Q: The target is a coil-containing protein, with this sequence: MKLNDILNKDDRALFGVCSRVYGADFAAIKKEALQAAADAARSAPEVKKVNLARRAINIVLIEALKRRGVNSWRECLEK

The starting antibody Fv, numbered sequentially along each chain, is: VH: QVQLQQSGAEVKKPGSSVKVSCKASGGTFRNSVISWVRQAPGQGLEWMGGIDPYFDFDNYAQKFQGRVTITADESTSTAYMELSSLRSEDTAVYYCAQGEFGRLSLEYWGKGTLVTVSS VL: SYVLTQPPSASGTPGQRVAISCSGSNSNSKYISLHWYQQLPGAAPKLLIYSDNKRASGVPDRFSGSNSGTSASLAISRLQSEDEADYYCAATHLIALYMVFGGGTKVTVL

In silico complex, binder last:
């Protein structure tokens, strides 16, 4: 719903990396990330909802990548 | 090798405010979380709050909610902590500390800024 | 809301092992991590152990950490006089950007 409206180019690239690393298992990771974003948005002040939701998505995906041995994700993102 | 340079010691009167700066060098400021931690004389460490500049998100310990404001300026790689309505029990050394975005462990510490609140 | 409890002091003789407990209301959340800091007299704190049991860069292997879920522990083996310091546990929530310190333990080397 608001995912496409709040994600920037780097966020979408991170989704892509995580999707490739997890393959068929990515659906569960994506669900976790979206749930974390929804929970973050509910808990944050209105002006910070997007910022915390984006932070929650990024952290879930980064932690998922670390579980598969990918630790240099931010240095690998191109701008 | 991140280095954190804090502003100098301050003497303040009760009821006033203080703003302490923390300039980072040698790392990627945008990829870090900056925390503020204080220590009153002879006391333990107390987390006040922190900021994630990349996401422009800040959060605070409940004890300081409403009195503390933490900001960051990415263009100067500098974080700030402002504490208002100062009381004598706010006399402490105030540290800034930096951790990586995906890890909230505070790997780098400033030398601290002594703030003395006296009448 | 978190309160982390540490003993106020601990002691040992050179060459011995000292362990420091850190207990509190732990969450089973995978976004909560526990860390240990050393503070030498007159100095800023220094990260020793992060994520329960990982040593920070340059920390000797005689420092080790563990976490059973209800209690965490920092162990100092082969105690040396330079280990005389204050030691703090800290809990962090990765997503919420929140941290709490334990009350600290003063380690004395006899």
């Amino acid at each position: 719903m608001k995912l496409n409206d709040i994600l920037n180019k780097d966020d979408r690239a991170l989704f892509g990396v995580c999707s490739r690393v997890y393959g068929a298992d990515f659906a569960a990771i994506k669900k976790e990330a979206l749930q974390a974003a929804a929970d973050a948005a509910r808990s944050a002040p209105e002006v910070k909802k997007v910022n915390l939701a984006r932070r929650a998505i990024n952290i879930v995906l980064i932690e998922a990548l670390k579980r598969r041995g990918v630790n240099s994700w931010r240095e690998c993102l191109e701008k | 090798q991140v280095q954190l340079q804090q502003s100098g010691a301050e003497v303040k009167k009760p009821g006033s405010s203080v703003k302490v700066s923390c300039k980072a060098s040698g790392g990627t400021f945008r990829n870090s979380v900056i925390s503020w931690v204080r220590q009153a004389p002879g006391q333990g460490l107390e987390w006040m709050g922190g900021i994630d500049p990349y996401f422009d998100f800040d959060n605070y310990a409940q004890k300081f909610q409403g009195r503390v404001t933490i900001t960051a300026d990415e263009s100067t790689s500098t974080a700030y902590m402002e504490l208002s309505s100062l009381r004598s029990e706010d006399t402490a050394v105030y540290y800034c500390a930096q951790g990586e975005f995906g890890r909230l462990s505070l790997e780098y510490w400033g030398k601290g800024t002594l703030v003395t609140v006296s009448s | 809301s978190y309160v982390l409890t540490q003993p106020p002091s601990a002691s040992g003789t050179p060459g011995q092992r000292v362990a420091i407990s850190c207990s509190g209301s732990n969450s089973n959340s995978k976004y909560i991590s526990l860390h240990w800091y050393q503070q030498l007299p007159g100095a800023a704190p220094k990260l020793l152990i992060y994520s329960d049991n990982k040593r920070a860069s340059g920390v000797p292997d005689r420092f080790s950490g563990s976490n059973s879920g209800t209690s965490a522990s920092l162990a100092i083996s082969r105690l040396q006089s330079e280990d005389e310091a204050d030691y703090y546990c800290a809990a962090t929530h990765l997503i919420a950007l929140y941290m709490v310190f334990g009350g600290g333990t003063k380690v004395t080397v006899l």

A: Every structure and binding outcome here comes from prediction, not measurement.

Q: Up, down or flat: how does heavy-chain F55E with light-chain L97I affect predicted binding?

A: Down, sharply. In CDR-H2, Phe55 lies against the target's Arg54, Arg55 and Asn58, while Leu97 in CDR-L3 only grazes that same Arg55. The variant cannot be placed reliably on the target, so there are no new contacts to explain the drop.

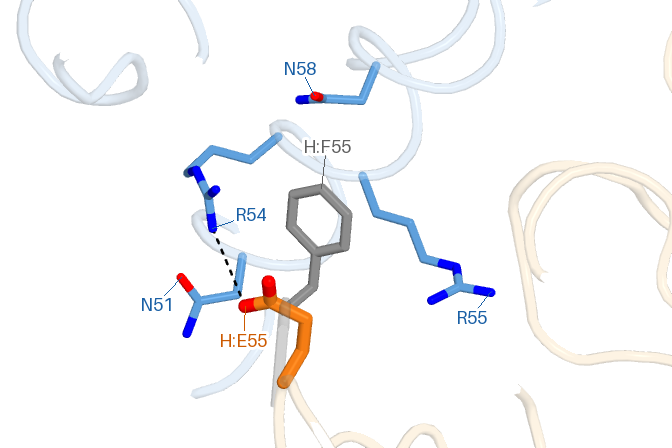
Heavy-chain F55E by target Asn51, Arg54, Arg55 and Asn58, with the old side chain gray, the new one orange and target residues blue. These views use one predicted model apiece and draw its polar contacts as dashes; some don't hold up in repeat predictions, and the text doesn't count them.

Q: With heavy-chain F55L and light-chain K30T, does the variant hold on as well as the parent?

A: No, it is predicted to hold far less well. Leu55 keeps the backbone hydrogen bond to target Asn51 but no longer reaches Asn58. In CDR-L1, Thr30 gives up lysine's salt bridge to target Glu32. Either loss could contribute.

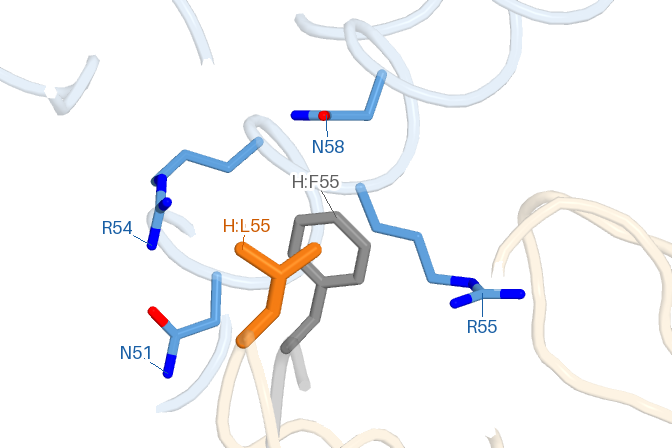
Heavy-chain F55L by target Asn51, Arg54, Arg55 and Asn58.

Q: Light-chain Y31H and L94S: gain, loss or wash?

A: A predicted loss. Tyr31 hydrogen-bonds to target Glu32 and touches Val60, whereas histidine makes no lasting contact. Ser94 keeps the backbone bond to target Arg55 but loses leucine's packing against Ile59 and Glu63. Smaller side chains probably leave this partly hydrophobic helix face poorly covered.

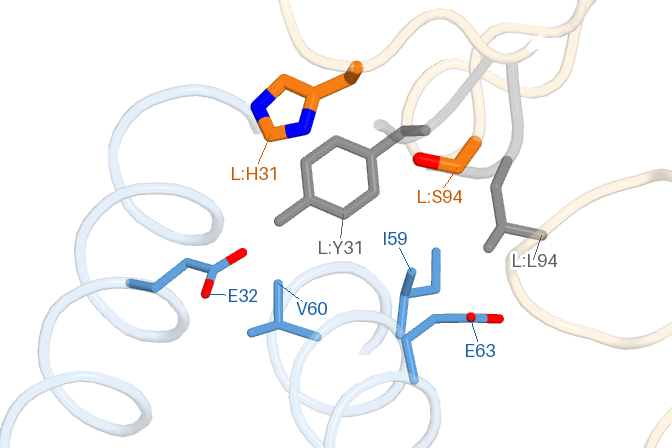
Light-chain L94S and Y31H by target Glu32, Ile59, Val60 and Glu63.

Q: Is the effect of light-chain L94H and L97D on affinity positive, negative or null?

A: Strongly negative in the prediction. Both CDR-L3 leucines become polar, including the one covering target Ile59. Burying polar groups may be costly here, but the modelled complex is too uncertain to show it.

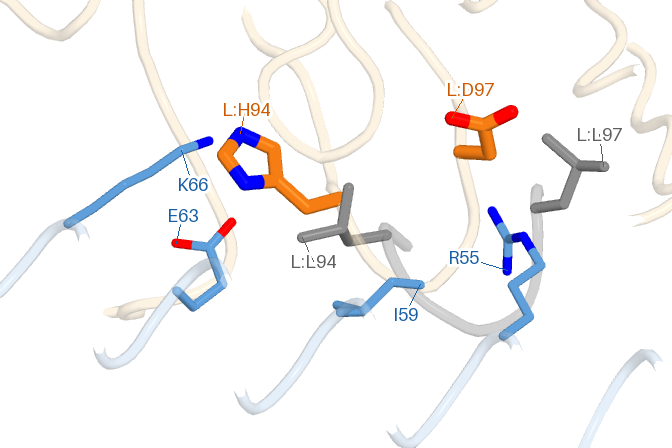
Light-chain L94H and L97D by target Arg55, Ile59, Glu63 and Lys66.

Q: Should I prioritize heavy-chain N31R with F55N?

A: Yes, predicted binding rises, and this variant becomes the parent. In CDR-H1, Asn31 hydrogen-bonded to target Arg74; arginine reaches Leu77 and forms a salt bridge with Glu78. Asn55 still lies against target Arg54 and Arg55, and now hydrogen-bonds to Asn58. Neighbouring heavy-chain Tyr54 gains hydrogen bonds to target Asn8 and Asp11. Better polar pairing may be the reason, though neither change can be credited alone.

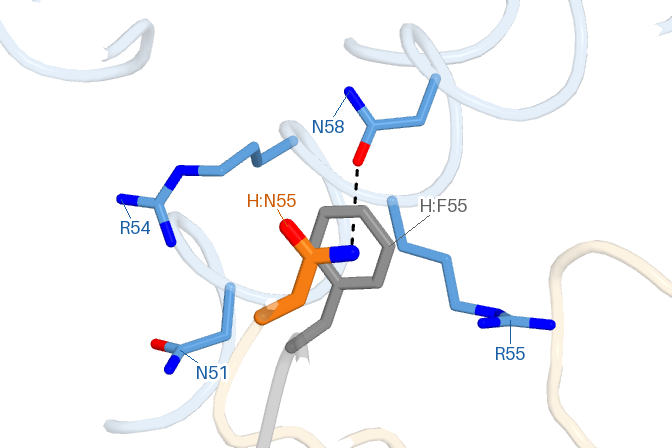
Heavy-chain F55N by target Asn51, Arg54, Arg55 and Asn58.

Q: Tell me whether heavy-chain E100D with light-chain A96F affects binding.

A: It seems to: predicted binding improves, and both changes join the parent. In CDR-H3, the shorter Asp100 keeps glutamate's salt bridge to target Arg74. In CDR-L3, Ala96 had no stable contact, but phenylalanine reaches target Leu52. That added hydrophobic contact is a plausible cause, although the two changes are not separated.

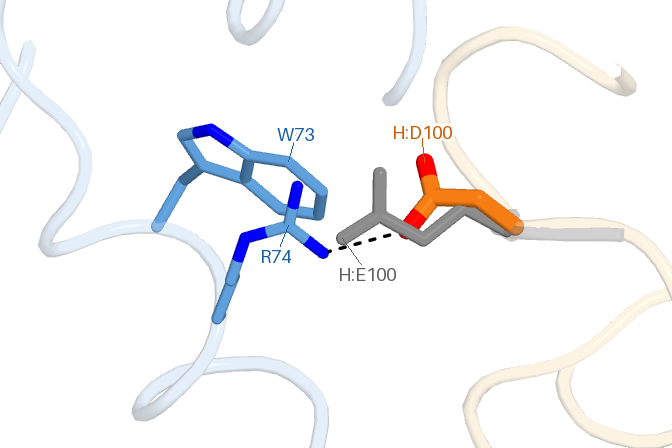
Heavy-chain E100D by target Trp73 and Arg74.

Q: Does heavy-chain D100L with L104D send binding up, down or nowhere?

A: Down, as predicted. Leu100 cannot form the salt bridge to target Arg74. Leu104 only skimmed target Arg55, and aspartate finds no steady partner there. Heavy-chain Arg31 also loses target Glu78. Moving the acid along CDR-H3 apparently fails to replace the original pairing.

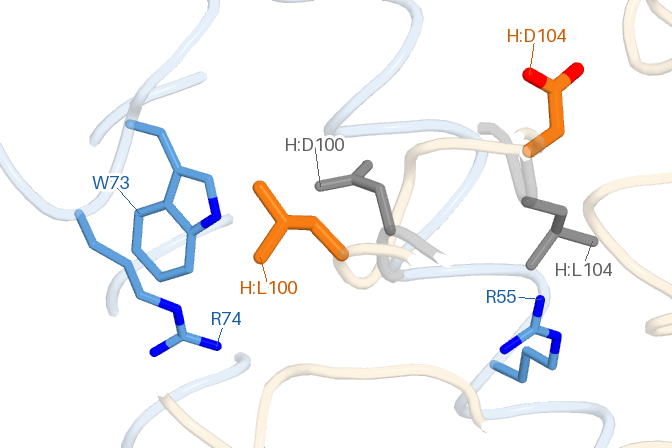
Heavy-chain D100L and L104D by target Arg55, Trp73 and Arg74.

Q: Does a variant with heavy-chain R31L and F57Y grip as well as the parent?

A: Yes, about as well in the prediction, and the parent stays. Leu31 rests against target Leu77 and Glu78, losing the salt bridge but also arginine's like-charge proximity to Arg74. Heavy-chain Arg30 gains a bridge to target Asp10, which may compensate. Tyr57 covers target Lys48 and Leu52 just as phenylalanine does.

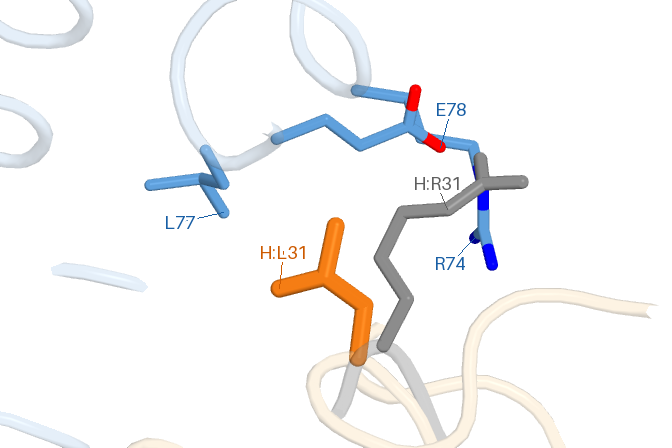
Heavy-chain R31L by target Arg74, Leu77 and Glu78.

Q: Quick check on heavy-chain N55Y and R103T: gain, loss or wash?

A: A computed loss. Tyr55 still hydrogen-bonds to target Asn58 but loses asparagine's bonds to Arg54. Heavy-chain Tyr54 also lets go of target Asp11, and heavy-chain Arg31 of Glu78, so the larger ring may shift the surrounding fit. Position 103 only brushes target Lys66 with either residue.

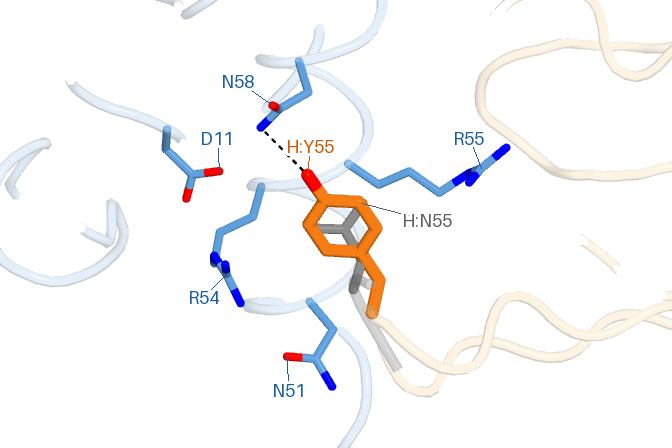
Heavy-chain N55Y by target Asp11, Asn51, Arg54, Arg55 and Asn58.

Q: Do heavy-chain R31H and D56E have a positive, negative or null effect on affinity?

A: Roughly null in the prediction, so neither is kept. His31 sits against target Arg74 without bridging to Glu78, again suggesting that this bridge is dispensable. Glu56 retains the backbone hydrogen bond to target Asn51, which needs no particular side chain.

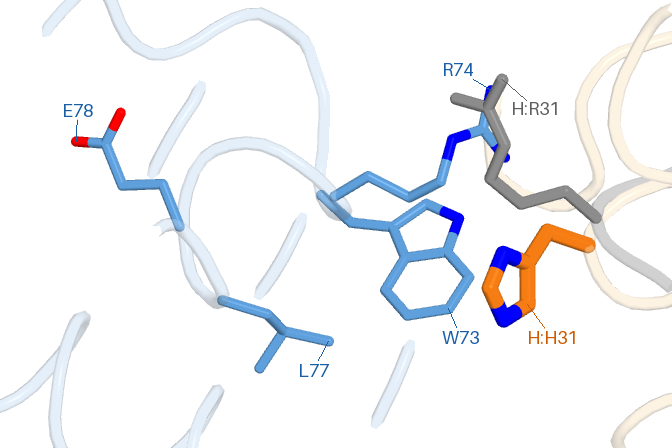
Heavy-chain R31H by target Trp73, Arg74, Leu77 and Glu78.

Q: Should heavy-chain N55Y with light-chain K30R be a priority to make?

A: No, predicted binding falls. Arg30 preserves the light chain's salt bridge to target Glu32, but now presses against the like-charged Arg67. Tyr55 again lacks the hydrogen bonds to target Arg54, and heavy-chain Tyr54 again loses target Asp11. The repeat casts suspicion on the tyrosine without clearing K30R.

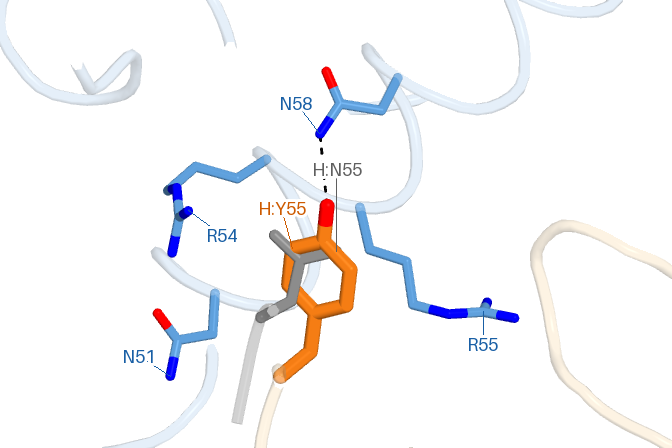
Heavy-chain N55Y by target Asn51, Arg54, Arg55 and Asn58.

Q: Do light-chain Y31N and F96H affect how the antibody binds?

A: They seem to: predicted binding weakens greatly. The parent's Tyr31 bonds to target Glu32 and spreads over Ile59, Val60 and Glu63; asparagine holds none of them. His96 trades contact with target Leu52 for a hydrogen bond to Ser43, probably a poor return for so much hydrophobic coverage.

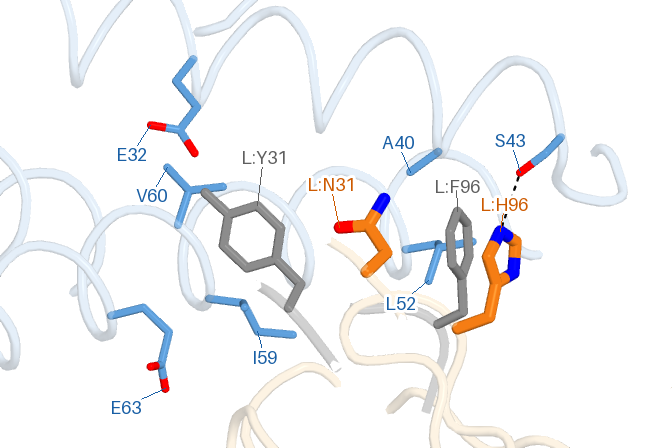
Light-chain Y31N and F96H by target Glu32, Ser43, Leu52, Ile59, Val60 and Glu63.

Q: Up, down or flat for heavy-chain R30L with light-chain K30S?

A: Predicted binding goes down. Heavy-chain Arg30 only skims target Asp10, Leu77 and Glu78, and leucine makes no steady contact. Light-chain Ser30 loses the salt bridge to target Glu32, as threonine did. That looks the larger sacrifice, though heavy-chain Tyr54 and Arg31 also lose contacts around target Leu77 and Glu78.

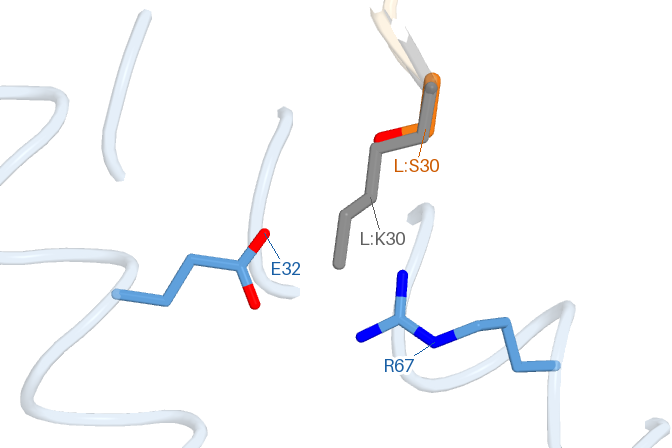
Light-chain K30S by target Glu32 and Arg67.

Q: With heavy-chain D56E and light-chain I95L, does the antibody hold on as well as before?

A: No, its predicted hold is far weaker. Ile95 in CDR-L3 nestles against target Ala56 and Ile59, with its backbone bonded to Arg55. D56E was tolerated alongside R31H, so suspicion falls on leucine's different branching. The variant has no dependable modelled placement to confirm that.

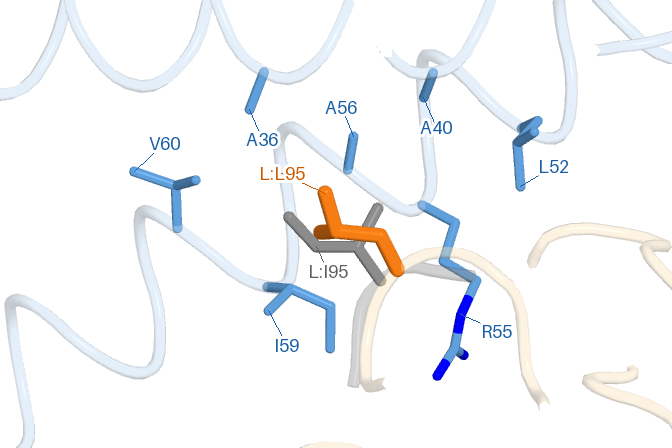
Light-chain I95L by target Leu52, Arg55, Ala56, Ile59 and Val60.

Q: Heavy-chain Y54L with light-chain Y31R: gain, loss or wash?

A: A large predicted loss. Tyr54 hydrogen-bonds to target Asn8 and Asp11 and lies against Asp10 and Leu77; leucine merely grazes Arg54 and Asn58. Light-chain Arg31 forms a salt bridge with target Glu32 but abandons Ile59, Val60 and Glu63. New salt bridges, there and elsewhere, apparently cannot replace tyrosine's combination of packing and hydrogen bonding.

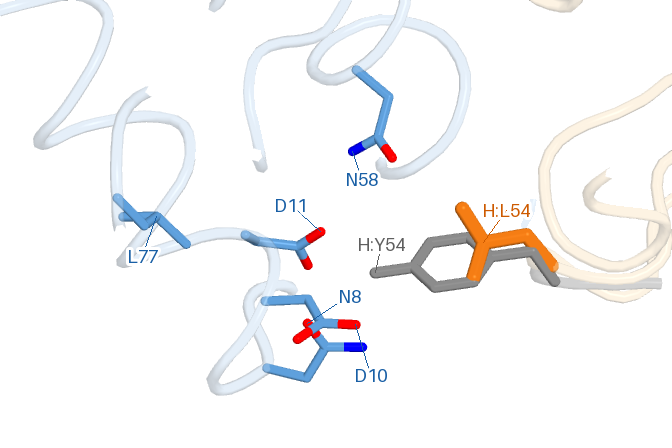
Heavy-chain Y54L by target Asn8, Asp10, Asp11, Asn58 and Leu77.

Q: Which design comes out best overall?

A: The one carrying heavy-chain N31R, F55N and E100D with light-chain A96F. It is predicted to bind better than the start, with a confidently modelled interface: VH: QVQLQQSGAEVKKPGSSVKVSCKASGGTFRRSVISWVRQAPGQGLEWMGGIDPYNDFDNYAQKFQGRVTITADESTSTAYMELSSLRSEDTAVYYCAQGDFGRLSLEYWGKGTLVTVSS VL: SYVLTQPPSASGTPGQRVAISCSGSNSNSKYISLHWYQQLPGAAPKLLIYSDNKRASGVPDRFSGSNSGTSASLAISRLQSEDEADYYCAATHLIFLYMVFGGGTKVTVL

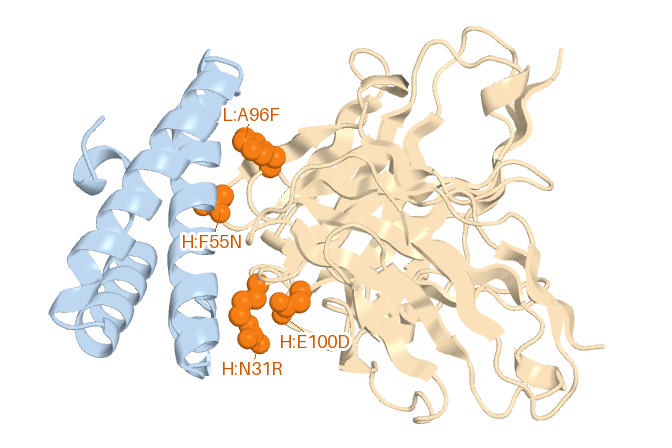
The final complex, with the target pale blue, the binder pale orange and side chains that differ from the start as orange spheres.

Q: What does this target want from a binder?

A: The predictions favor hydrophobic coverage of the target's Leu52, Ala56, Ile59 and Val60 by light-chain Tyr31, Leu94, Ile95 and Phe96. Heavy-chain Phe101 covers target Ile62 and Leu77, and an aromatic at heavy-chain 57 covers Lys48 and Leu52.

Around these contacts, they favor matched polar groups: heavy-chain Tyr54 for target Asn8 and Asp11, and a compact heavy-chain Asn55 for target Arg54 and Asn58. Acids at heavy-chain 52, 58 and 100 meet target Arg55, Lys48 and Arg74 respectively, while light-chain Lys30 pairs with target Glu32. Heavy-chain 31 appears more forgiving, accepting arginine, leucine or histidine.

Because the changes come in pairs, individual preferences remain inferences. The predictions argue against shrinking the light chain's hydrophobic contacts or making them polar, replacing either interface tyrosine, and removing the salt bridges to target Glu32 or Arg74. Even isoleucine to leucine at light-chain 95 looks risky.